Q: What chemical problem does this site pose for a binder?

A: The target is a phasin domain-containing protein from Xanthomonadales, and the sequence shown may be one domain of it. The site is a long, mostly helical surface rich in phenylalanine, leucine and methionine, with a tryptophan near one end and a few charged and polar residues among them. A binder must cover that grease with well-sized nonpolar side chains, yet stay soluble and avoid burying charge without a partner.

Q: Here are the two sequences.

Target: MFEQYSNPFASMTQNFAATTLKANNLAFQNFERVMGLQLKTFQDTLNATVAFMGEAAEVRDMDGAKAIWPKGVALVKESTETLYSTGQEVLGSTLKTSEAIGQIYKSQFEDAGHSVVKTASKAAKAK

Starting binder, 64 residues: GKKKKLKKMAKELLNKTTTTVSKVIRRIDDDDDNGEFMYIVLIILNILANQLRNTLFALEAMED

Predicted structure:
């Protein structure tokens, strides 16, 4: 009698654990993608900053300073635009991942509900 | 795999950023007329270094 009762709950526990592992894998993949996007943005910004530093270091008079100023402004503008673009990609990727995880748990909840009804019918029938 | 590559990239970028900060500080000290531009560079590099340290911390937190 008790053997029938415990098997359906063991199956539900294994299915929930498998679904949670799938969801964690999706979240981990998104984390890796986000870190890669951030590191690429940091690399591009660093390279642009170092390039500006090299040009600024060659400035020796006010005429050179006037020539380098627009490049400094461009550095700040381009870095801000890149940060904004990266932020939008991170948000989009995270929303997409969140939707996929939500759908996986929605499907698990529906499957668990059917399994509980099936088990209850089987147990009633066995009596 | 990918996590190890990401950590290596973050460490390389942090090391390069930190080294560049040292170069900027030396140029500010050398009576250079372009110290104003070096201050802008220093601000950007400090922000990058902080973000790289945060990224390394997050990558380490995802280890076993």
């Amino acid at each position: 009698m008790f053997e029938q009762y415990s098997n359906p709950f063991a199956s539900m526990t294994q299915n929930f654990a498998a679904t949670t592992l799938k969801a964690n894998n999706l979240a981990f993949q998104n984390f890796e993608r986000v870190m890669g996007l951030q590191l690429k943005t940091f690399q591009d910004t660093l390279n642009a900053t170092v390039a500006f530093m090299g040009e600024a270091a060659e400035v020796r008079d006010m005429d050179g300073a006037k020539a380098i100023w627009p490049k400094g402004v461009a550095l700040v503008k381009e870095s801000t635009e890149t940060l904004y673009s990266t932020g939008q990609e991170v948000l989009g990727s995270t929303l997409k991942t969140s939707e996929a995880i939500g759908q996986i748990y929605k499907s698990q909840f529906e499957d668990a509900g059917h399994s509980v009804v099936k088990t209850a019918s089987k147990a009633a029938k066995a009596k | 795999g990918k996590k190890k590559k990401l950590k290596k990239m973050a460490k390389e970028l942090l090391n390069k950023t930190t080294t560049t900060v040292s170069k900027v500080i030396r140029r500010i000290d050398d009576d250079d007329d372009n110290g104003e531009f070096m201050y802008i560079v220093l601000i950007i590099l400090n922000i990058l270094a902080n973000q790289l340290r945060n990224t390394l911390f997050a990558l380490e937190a995802m280890e076993d």

How far can the results be trusted?

A: The structures and the binding effects are all computed; plausible as they are, none has been measured. The binder has two helices. Helix 1 carries L6, M9, A10, L13 and V24, and helix 2 carries F37, V41, L45, L48 and L59. The starting binder is the first working design.

Q: The first step is F37L+M38F, early in helix 2. F37 touches the target's F52, A65, I68 and W69; M38 touches the target's M53 and A56. What happens?

A: The pair is predicted to be neutral, so the working design stays. L37 keeps only the target's I68 and W69, while F38 holds the same two residues as M38. Binder I40 also reaches W69, which may offset the contacts lost by the smaller L37.

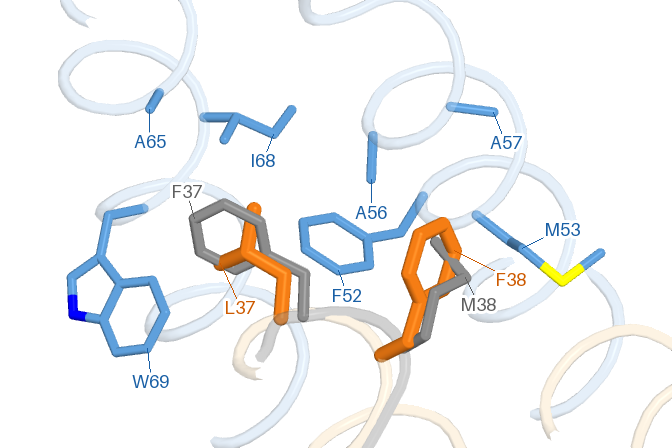
Close-up of F37L and M38F, with old side chains gray, new ones orange and target residues blue, including F52, M53, I68 and W69. Throughout, dashed lines are the polar contacts of just the one model drawn; the text counts only contacts that most of the models share.

Q: Next is K16Q+V24I+F37I+T55F. K16 lies against the target's L46, V24 against M53, F37 against the F52 and W69 region, and T55 against L39.

A: Predicted affinity falls sharply, and the swaps are dropped. The model finds no dependable placement for the binder, so there are no new contacts to read. Three of the four side chains change size, and a crowded or loosened fit is possible, but the step can't say which swap does the harm.

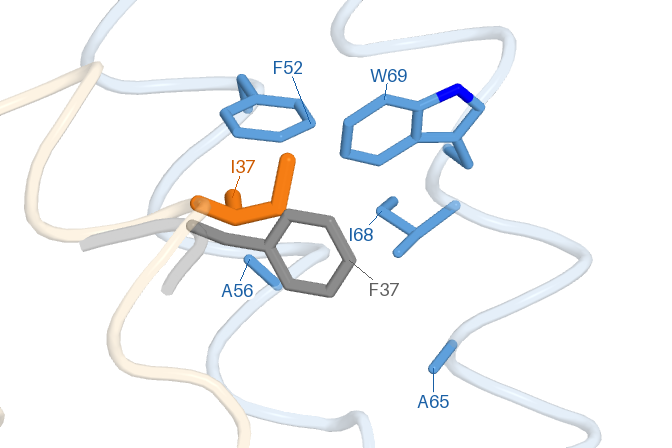
F37I laid onto the earlier design's pose, near target residues F52, A56, A65, I68 and W69.

Q: Now K2F+F37K+V41N. K2, near the start of helix 1, only grazes the target's E32. F37 sits on the nonpolar patch around W69, and V41 touches the target's T49 and F52.

A: This ranks much worse, again without a reliable pose, and the working design is unchanged. A likely reason is that F37K and V41N put a charge and a polar group where the target offers mostly nonpolar surface. K2F can't be cleared, since all three arrive together.

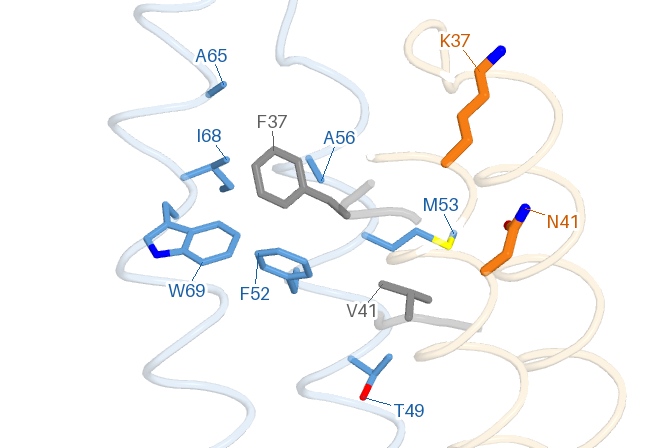
F37K and V41N laid onto the earlier design's pose, near target residues T49, F52, M53, I68 and W69.

Q: What about L13N+I44V+Q51W+T55R? L13 touches the target's Q43, I44 makes slight contact with T45, T49 and L75, Q51 rests on F42, and T55 on L39.

A: The calculation strongly disfavors it, and nothing is carried forward. The binder's placement is no longer trustworthy. Polar N13 and charged R55 probably suit the greasy surroundings poorly, though bulky W51 and the trimmed V44 may share the blame.

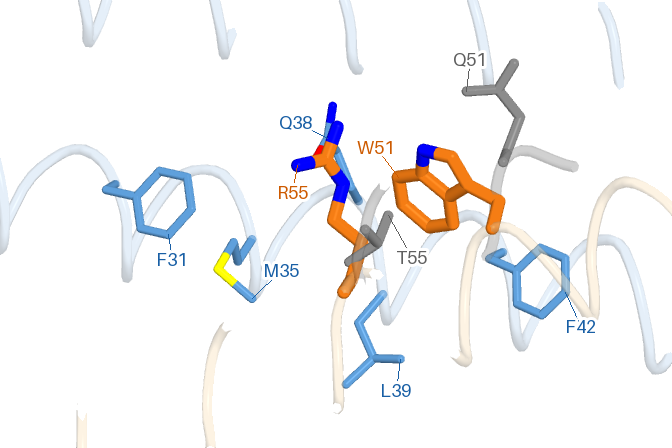
Close-up of T55R and Q51W beside target residues F31, M35, Q38, L39 and F42.

Q: The next step is D33A+N34R+M62H. D33, at the start of helix 2, has no steady target contact. The side chain of N34 hydrogen-bonds to the target's backbone at A56. M62, near the far end of helix 2, touches the target's F28 and F31.

A: Predicted affinity barely moves, so the swaps are not kept. A33 still touches nothing steadily, R34 trades the hydrogen bond for contact with the target's V59, and H62 keeps F31 but loses F28. R34 also sits close to the target's R60, and that like charge may cancel what the new contact offers.

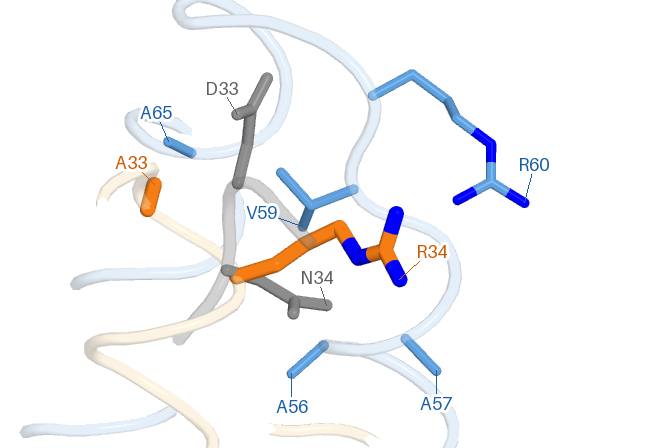
Close-up of N34R and D33A near target residues A56, A57, V59, R60 and A65.

Q: Then R27K+F37L+I47V+T55V. R27, late in helix 1, grazes the target's M53 and A57. F37 covers F52, A65, I68 and W69, I47 has no steady contact, and T55 touches L39.

A: The set is predicted to be neutral and is set aside. K27 grazes only the target's A57, and L37 keeps only W69. V55 holds L39 and adds M35, binder I40 reaches W69, and binder M38 loses M53. A nonpolar V55 fits its nonpolar neighbors, but gains and losses seem to balance.

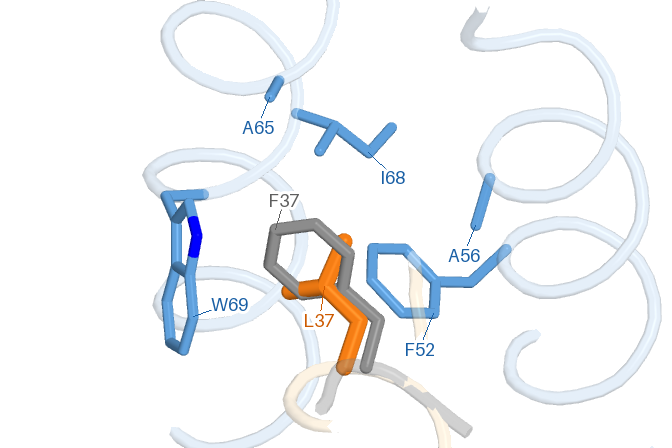
Close-up of F37L near target residues F52, A56, A65, I68 and W69.

Q: Next comes L6Y+R27Y+F37W+L48T. L6 lies against the target's E32 and L39, R27 grazes M53 and A57, F37 sits by W69, and L48 touches F42, T45 and L46.

A: It is predicted to bind far worse, with no settled pose, and the working design stands. Three swaps bring in large aromatic rings and the fourth shrinks a leucine to a more polar threonine, so a poorer fit is the plausible cause. No single swap can be singled out.

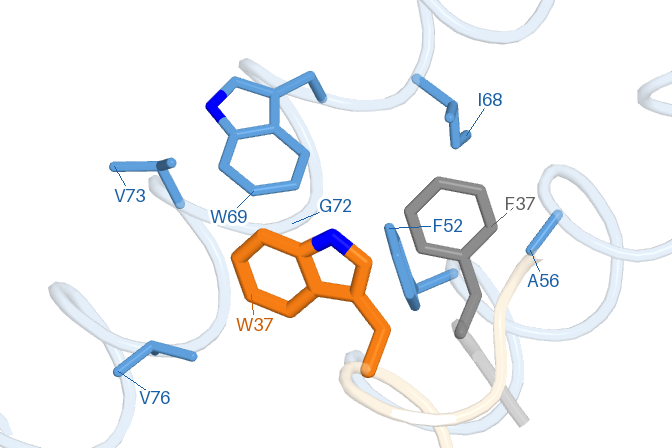
Close-up of F37W near target residues F52, I68, W69, G72, V73 and V76.

Q: A smaller step is N34A+Q51L. N34's side chain bonds to the target's backbone at A56, and Q51 rests on the target's F42.

A: The calculation sees no real difference, so neither swap is kept. A34 gives up the hydrogen bond and only skims the target's A56, while L51 still covers F42. The nonpolar L51 may make up for the lost bond, though the two effects aren't separated.

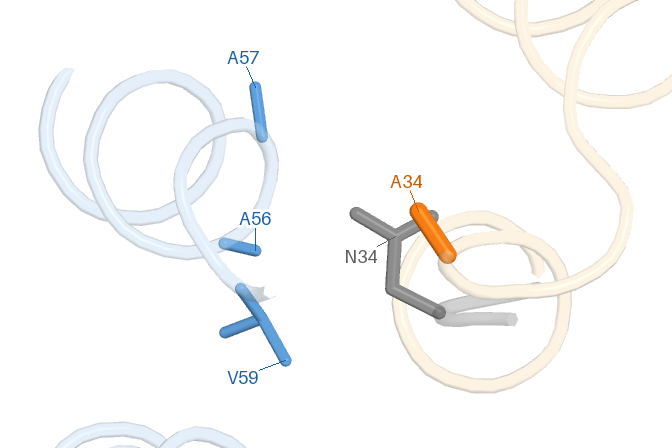
Close-up of N34A near target residues A56, A57 and V59.

Q: Now K23V+V24S+I44Y+L48I. K23 has no steady contact, V24 touches the target's M53, I44 skims T45, T49 and L75, and L48 covers F42, T45 and L46.

A: The drop in predicted affinity is large, and the swaps are discarded. The model can't place this binder with confidence. Polar S24 and bulky Y44 look like poor matches for their nonpolar neighbors, but L48I and K23V come along too, so that remains a guess.

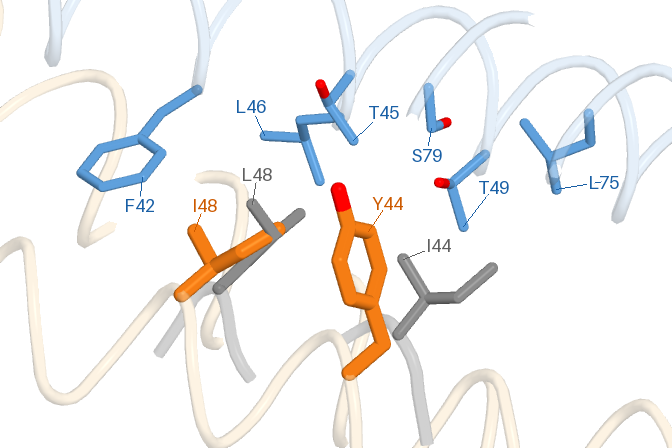
Close-up of I44Y and L48I near target residues F42, T45, L46, T49, L75 and S79.

Q: The next step is D33P+F37L+T55V. D33 has no steady target contact, F37 touches the target's F52, A65, I68 and W69, and T55 touches L39.

A: This one ranks better, and all three swaps enter the working design. P33 still has no steady contact, and L37 keeps only the target's W69. V55 touches M35 and L39, binder N34 now touches V59, and binder I40 reaches W69. V55's nonpolar side chain suits its neighbors, but the gain belongs to the set.

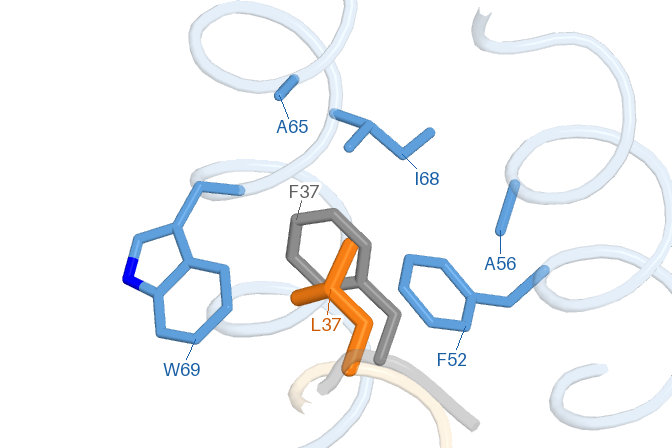
Close-up of F37L near target residues F52, A56, A65, I68 and W69.

Q: From that working design, try K3H+M9T+M38N. K3 grazes the target's E32, M9 touches L39 and Q43, and M38 now only skims A56.

A: Predicted affinity is essentially unchanged, and the swaps are left out. H3 touches the target's F28, T9 keeps L39 but loses Q43, and N38 has no steady contact. The aromatic H3 may compensate for the smaller T9.

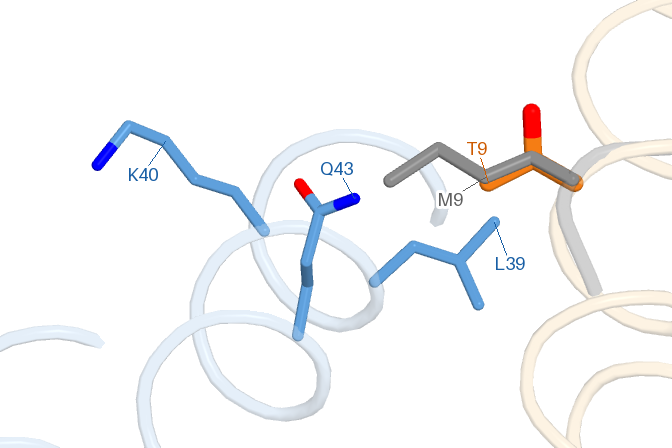
Close-up of M9T near target residues L39, K40 and Q43.

Q: What follows from L6E+L37Q+V55I? L6 touches the target's E32, M35 and L39, L37 touches W69, and V55 touches M35 and L39.

A: The set is strongly disfavored, its pose is unreliable, and the working design is kept. E6 would bring a negative charge beside the target's E32, and Q37 a polar group beside W69; both are plausible faults. V55I is a milder change, but its own effect is hidden.

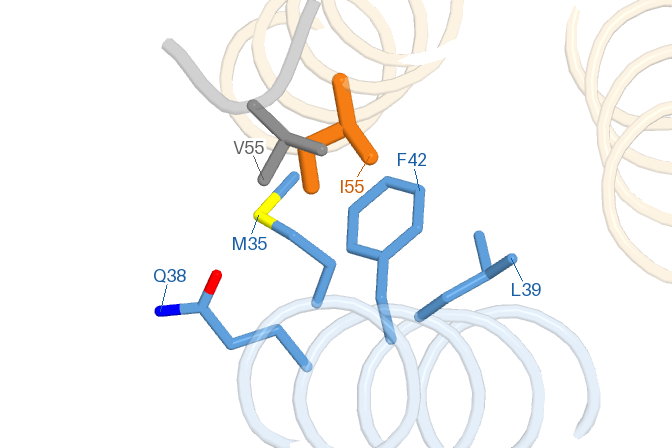
Close-up of V55I near target residues M35, Q38, L39 and F42.

Q: And M9Q+A10G+V24G+L59F? M9 touches the target's L39 and Q43, A10 touches L39, V24 touches M53, and L59, late in helix 2, touches F31.

A: It ranks far worse, with no credible placement, and none of it is kept. The two glycines remove nonpolar side chains that had touched the target, which probably weakens the fit. M9Q and L59F could contribute as well.

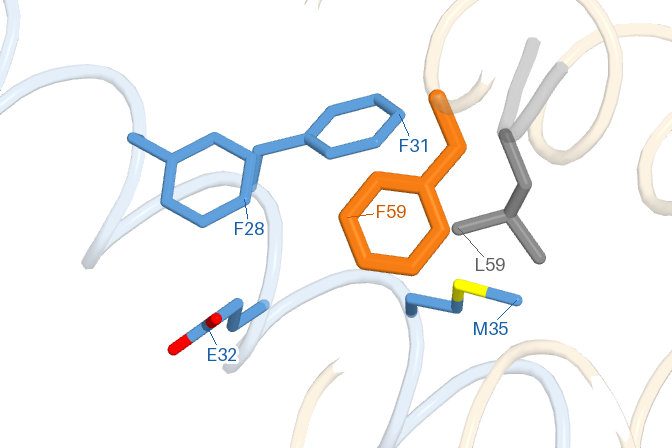
Close-up of L59F near target residues F28, F31, E32 and M35.

Q: The next pair is K16E+L37I. K16 lies along the target's L46, and L37 touches W69.

A: The pair is predicted to be neutral and isn't carried forward. E16 still touches L46, while I37 holds W69 and adds the target's F52. Isoleucine is about as large and as nonpolar as leucine, which fits the small effect.

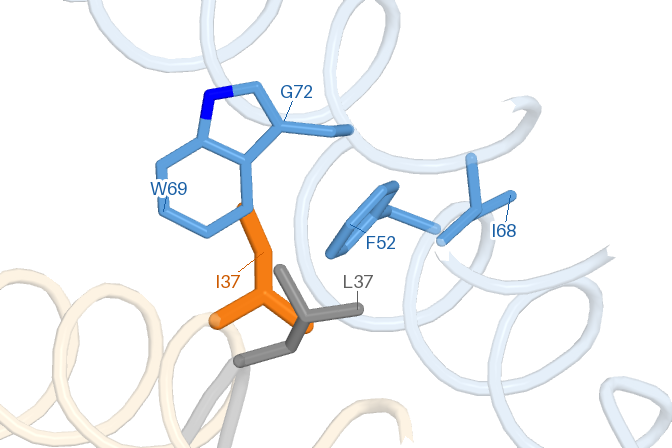
Close-up of L37I near target residues F52, I68, W69 and G72.

Q: Now K2V+K16T+R27L. K2 grazes the target's E32, K16 touches L46, and R27 touches A57.

A: No meaningful change is predicted, so the working design holds. V2 touches the target's E32 more fully, T16 keeps L46, and L27 only skims A57. Binder L37 gains F52 and M38 gains fuller contact with A56, but L6 loses M35 and N34 loses V59. These shifts seem to cancel.

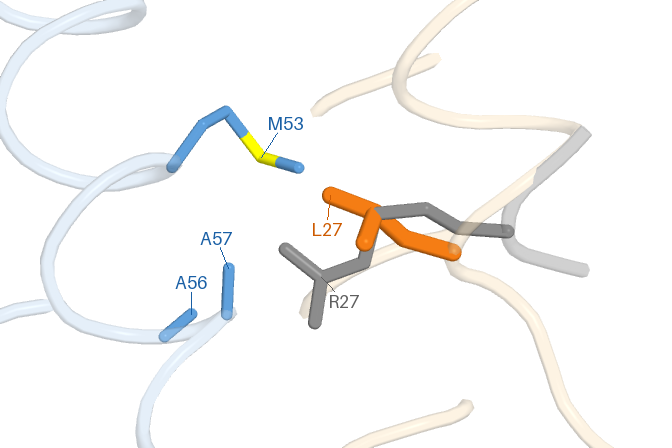
Close-up of R27L near target residues M53, A56 and A57.

Q: Next, K3M+T20A in helix 1. K3 only brushes the target's E32, and T20 touches M53.

A: The pair is predicted to bind better, and both swaps join the working design. M3 now touches the target's F28, F31 and E32, A20 stays on M53, and binder L37 gains F52. A long nonpolar side chain beside two phenylalanines is a likely help, though T20A may also matter.

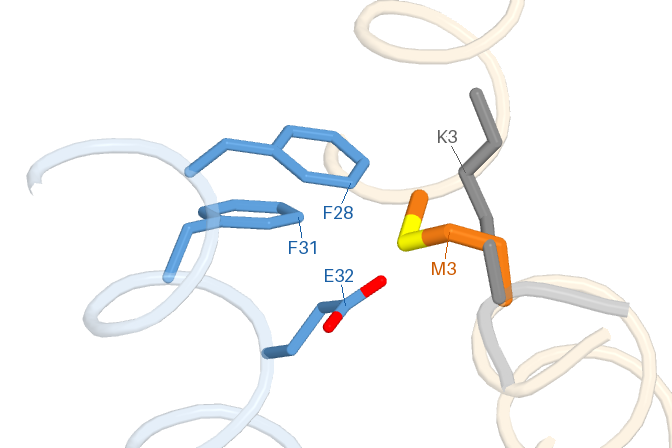
Close-up of K3M near target residues F28, F31 and E32.

Q: From there, M3L+E36D+L45K. M3 touches the target's F28, F31 and E32, E36 rests against W69, and L45 touches T49.

A: Predicted affinity falls a long way, the pose is lost, and the swaps are rejected. L45K puts a charge where a nonpolar leucine had sat, a reasonable suspect. The shorter D36 and the reshaped L3 can't be ruled out.

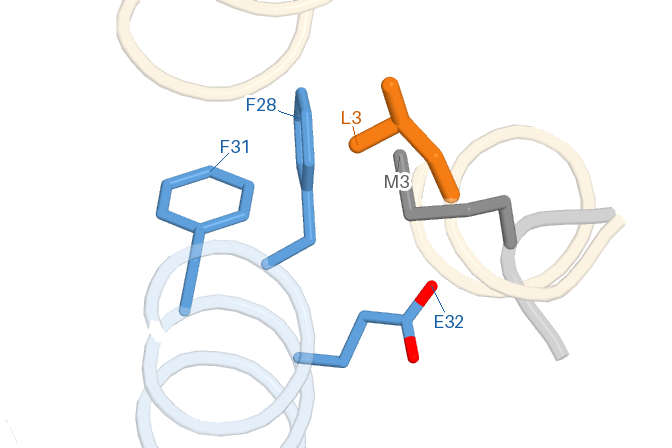
Close-up of M3L near target residues F28, F31 and E32.

Q: What about A10L+A20I+L45Q+L48G? A10 touches the target's L39, A20 touches M53, L45 touches T49, and L48 covers F42, T45 and L46.

A: The calculation disfavors this heavily, and no dependable pose remains, so the working design is unchanged. Two small residues grow while L48 loses its side chain entirely, so crowding in one place and a gap in another is a fair inference.

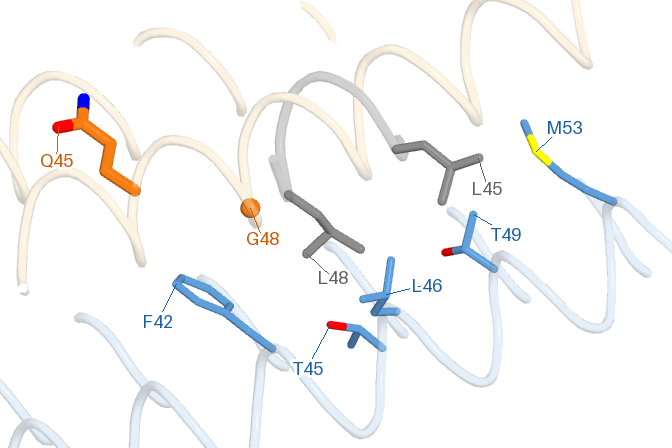
Close-up of L48G and L45Q near target residues F42, T45, L46, T49 and M53.

Q: Now N34A+V41A+Q51R+L52T, all in helix 2. N34's side chain bonds to the target's backbone at A56, V41 touches F52 and M53, and Q51 and L52 both touch F42.

A: The set is predicted to be beneficial, and all four swaps are kept. A34 only skims the target's A56, A57 and V59, A41 keeps M53, R51 stays on F42, and T52 barely reaches it. Binder L13 gains F42 and L46 but loses L39, P33 gains M62, L6 loses M35, and R27 loses A57. With several contacts thinner, the contacts don't clearly explain the gain.

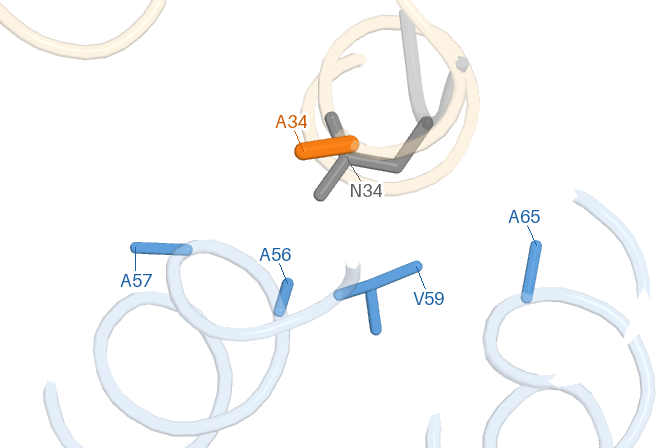
Close-up of N34A near target residues A56, A57, V59 and A65.

Q: Which design is the overall best?

A: It is this last working design, which combines D33P, F37L, T55V, K3M, T20A, N34A, V41A, Q51R and L52T. It ranks far better than the starting binder, by prediction only.

Final binder: GKMKKLKKMAKELLNKTTTAVSKVIRRIDDDDPAGELMYIALIILNILANRTRNVLFALEAMED

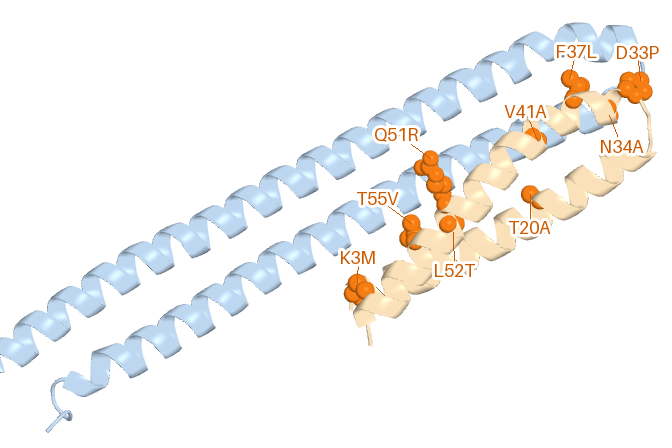
The whole final complex, target pale blue and binder pale orange, with side chains that differ from the start shown as orange spheres.

Q: So what does this target want from a binder?

A: The predictions favor a nonpolar seam along both helices. At position 37, beside the target's F52, I68 and W69, leucine serves well and isoleucine looks equivalent in the later design; lysine, glutamine and tryptophan appear only in strongly disfavored sets. L6, L45, L48 and L59 are best left as leucines, since every step that replaces one ranks far worse, though always alongside other swaps.

At position 3, a methionine reaching the target's F28 and F31 is favored as part of a pair, and histidine is tolerated. Position 55 suits valine beside the target's M35 and L39, while the sets with phenylalanine, arginine or isoleucine there fare badly. Small residues suit positions 10 and 20, and V24 is best kept, again judging from combined swaps. Position 41 accepts alanine in a favored set, whereas asparagine appears in a poor one.

Other positions are more forgiving. Position 16 takes glutamate or threonine, 27 takes lysine or leucine, and 38 takes phenylalanine or asparagine, all within neutral sets. Position 34 doesn't seem to need its hydrogen bond, and position 51 can carry leucine or arginine over the target's F42.

What to avoid is charge or strong polarity in the middle of the seam, glycine where a side chain covers the target, and added bulk where the fit is already close. Because most swaps come in groups, these are leanings to test one at a time, not settled rules.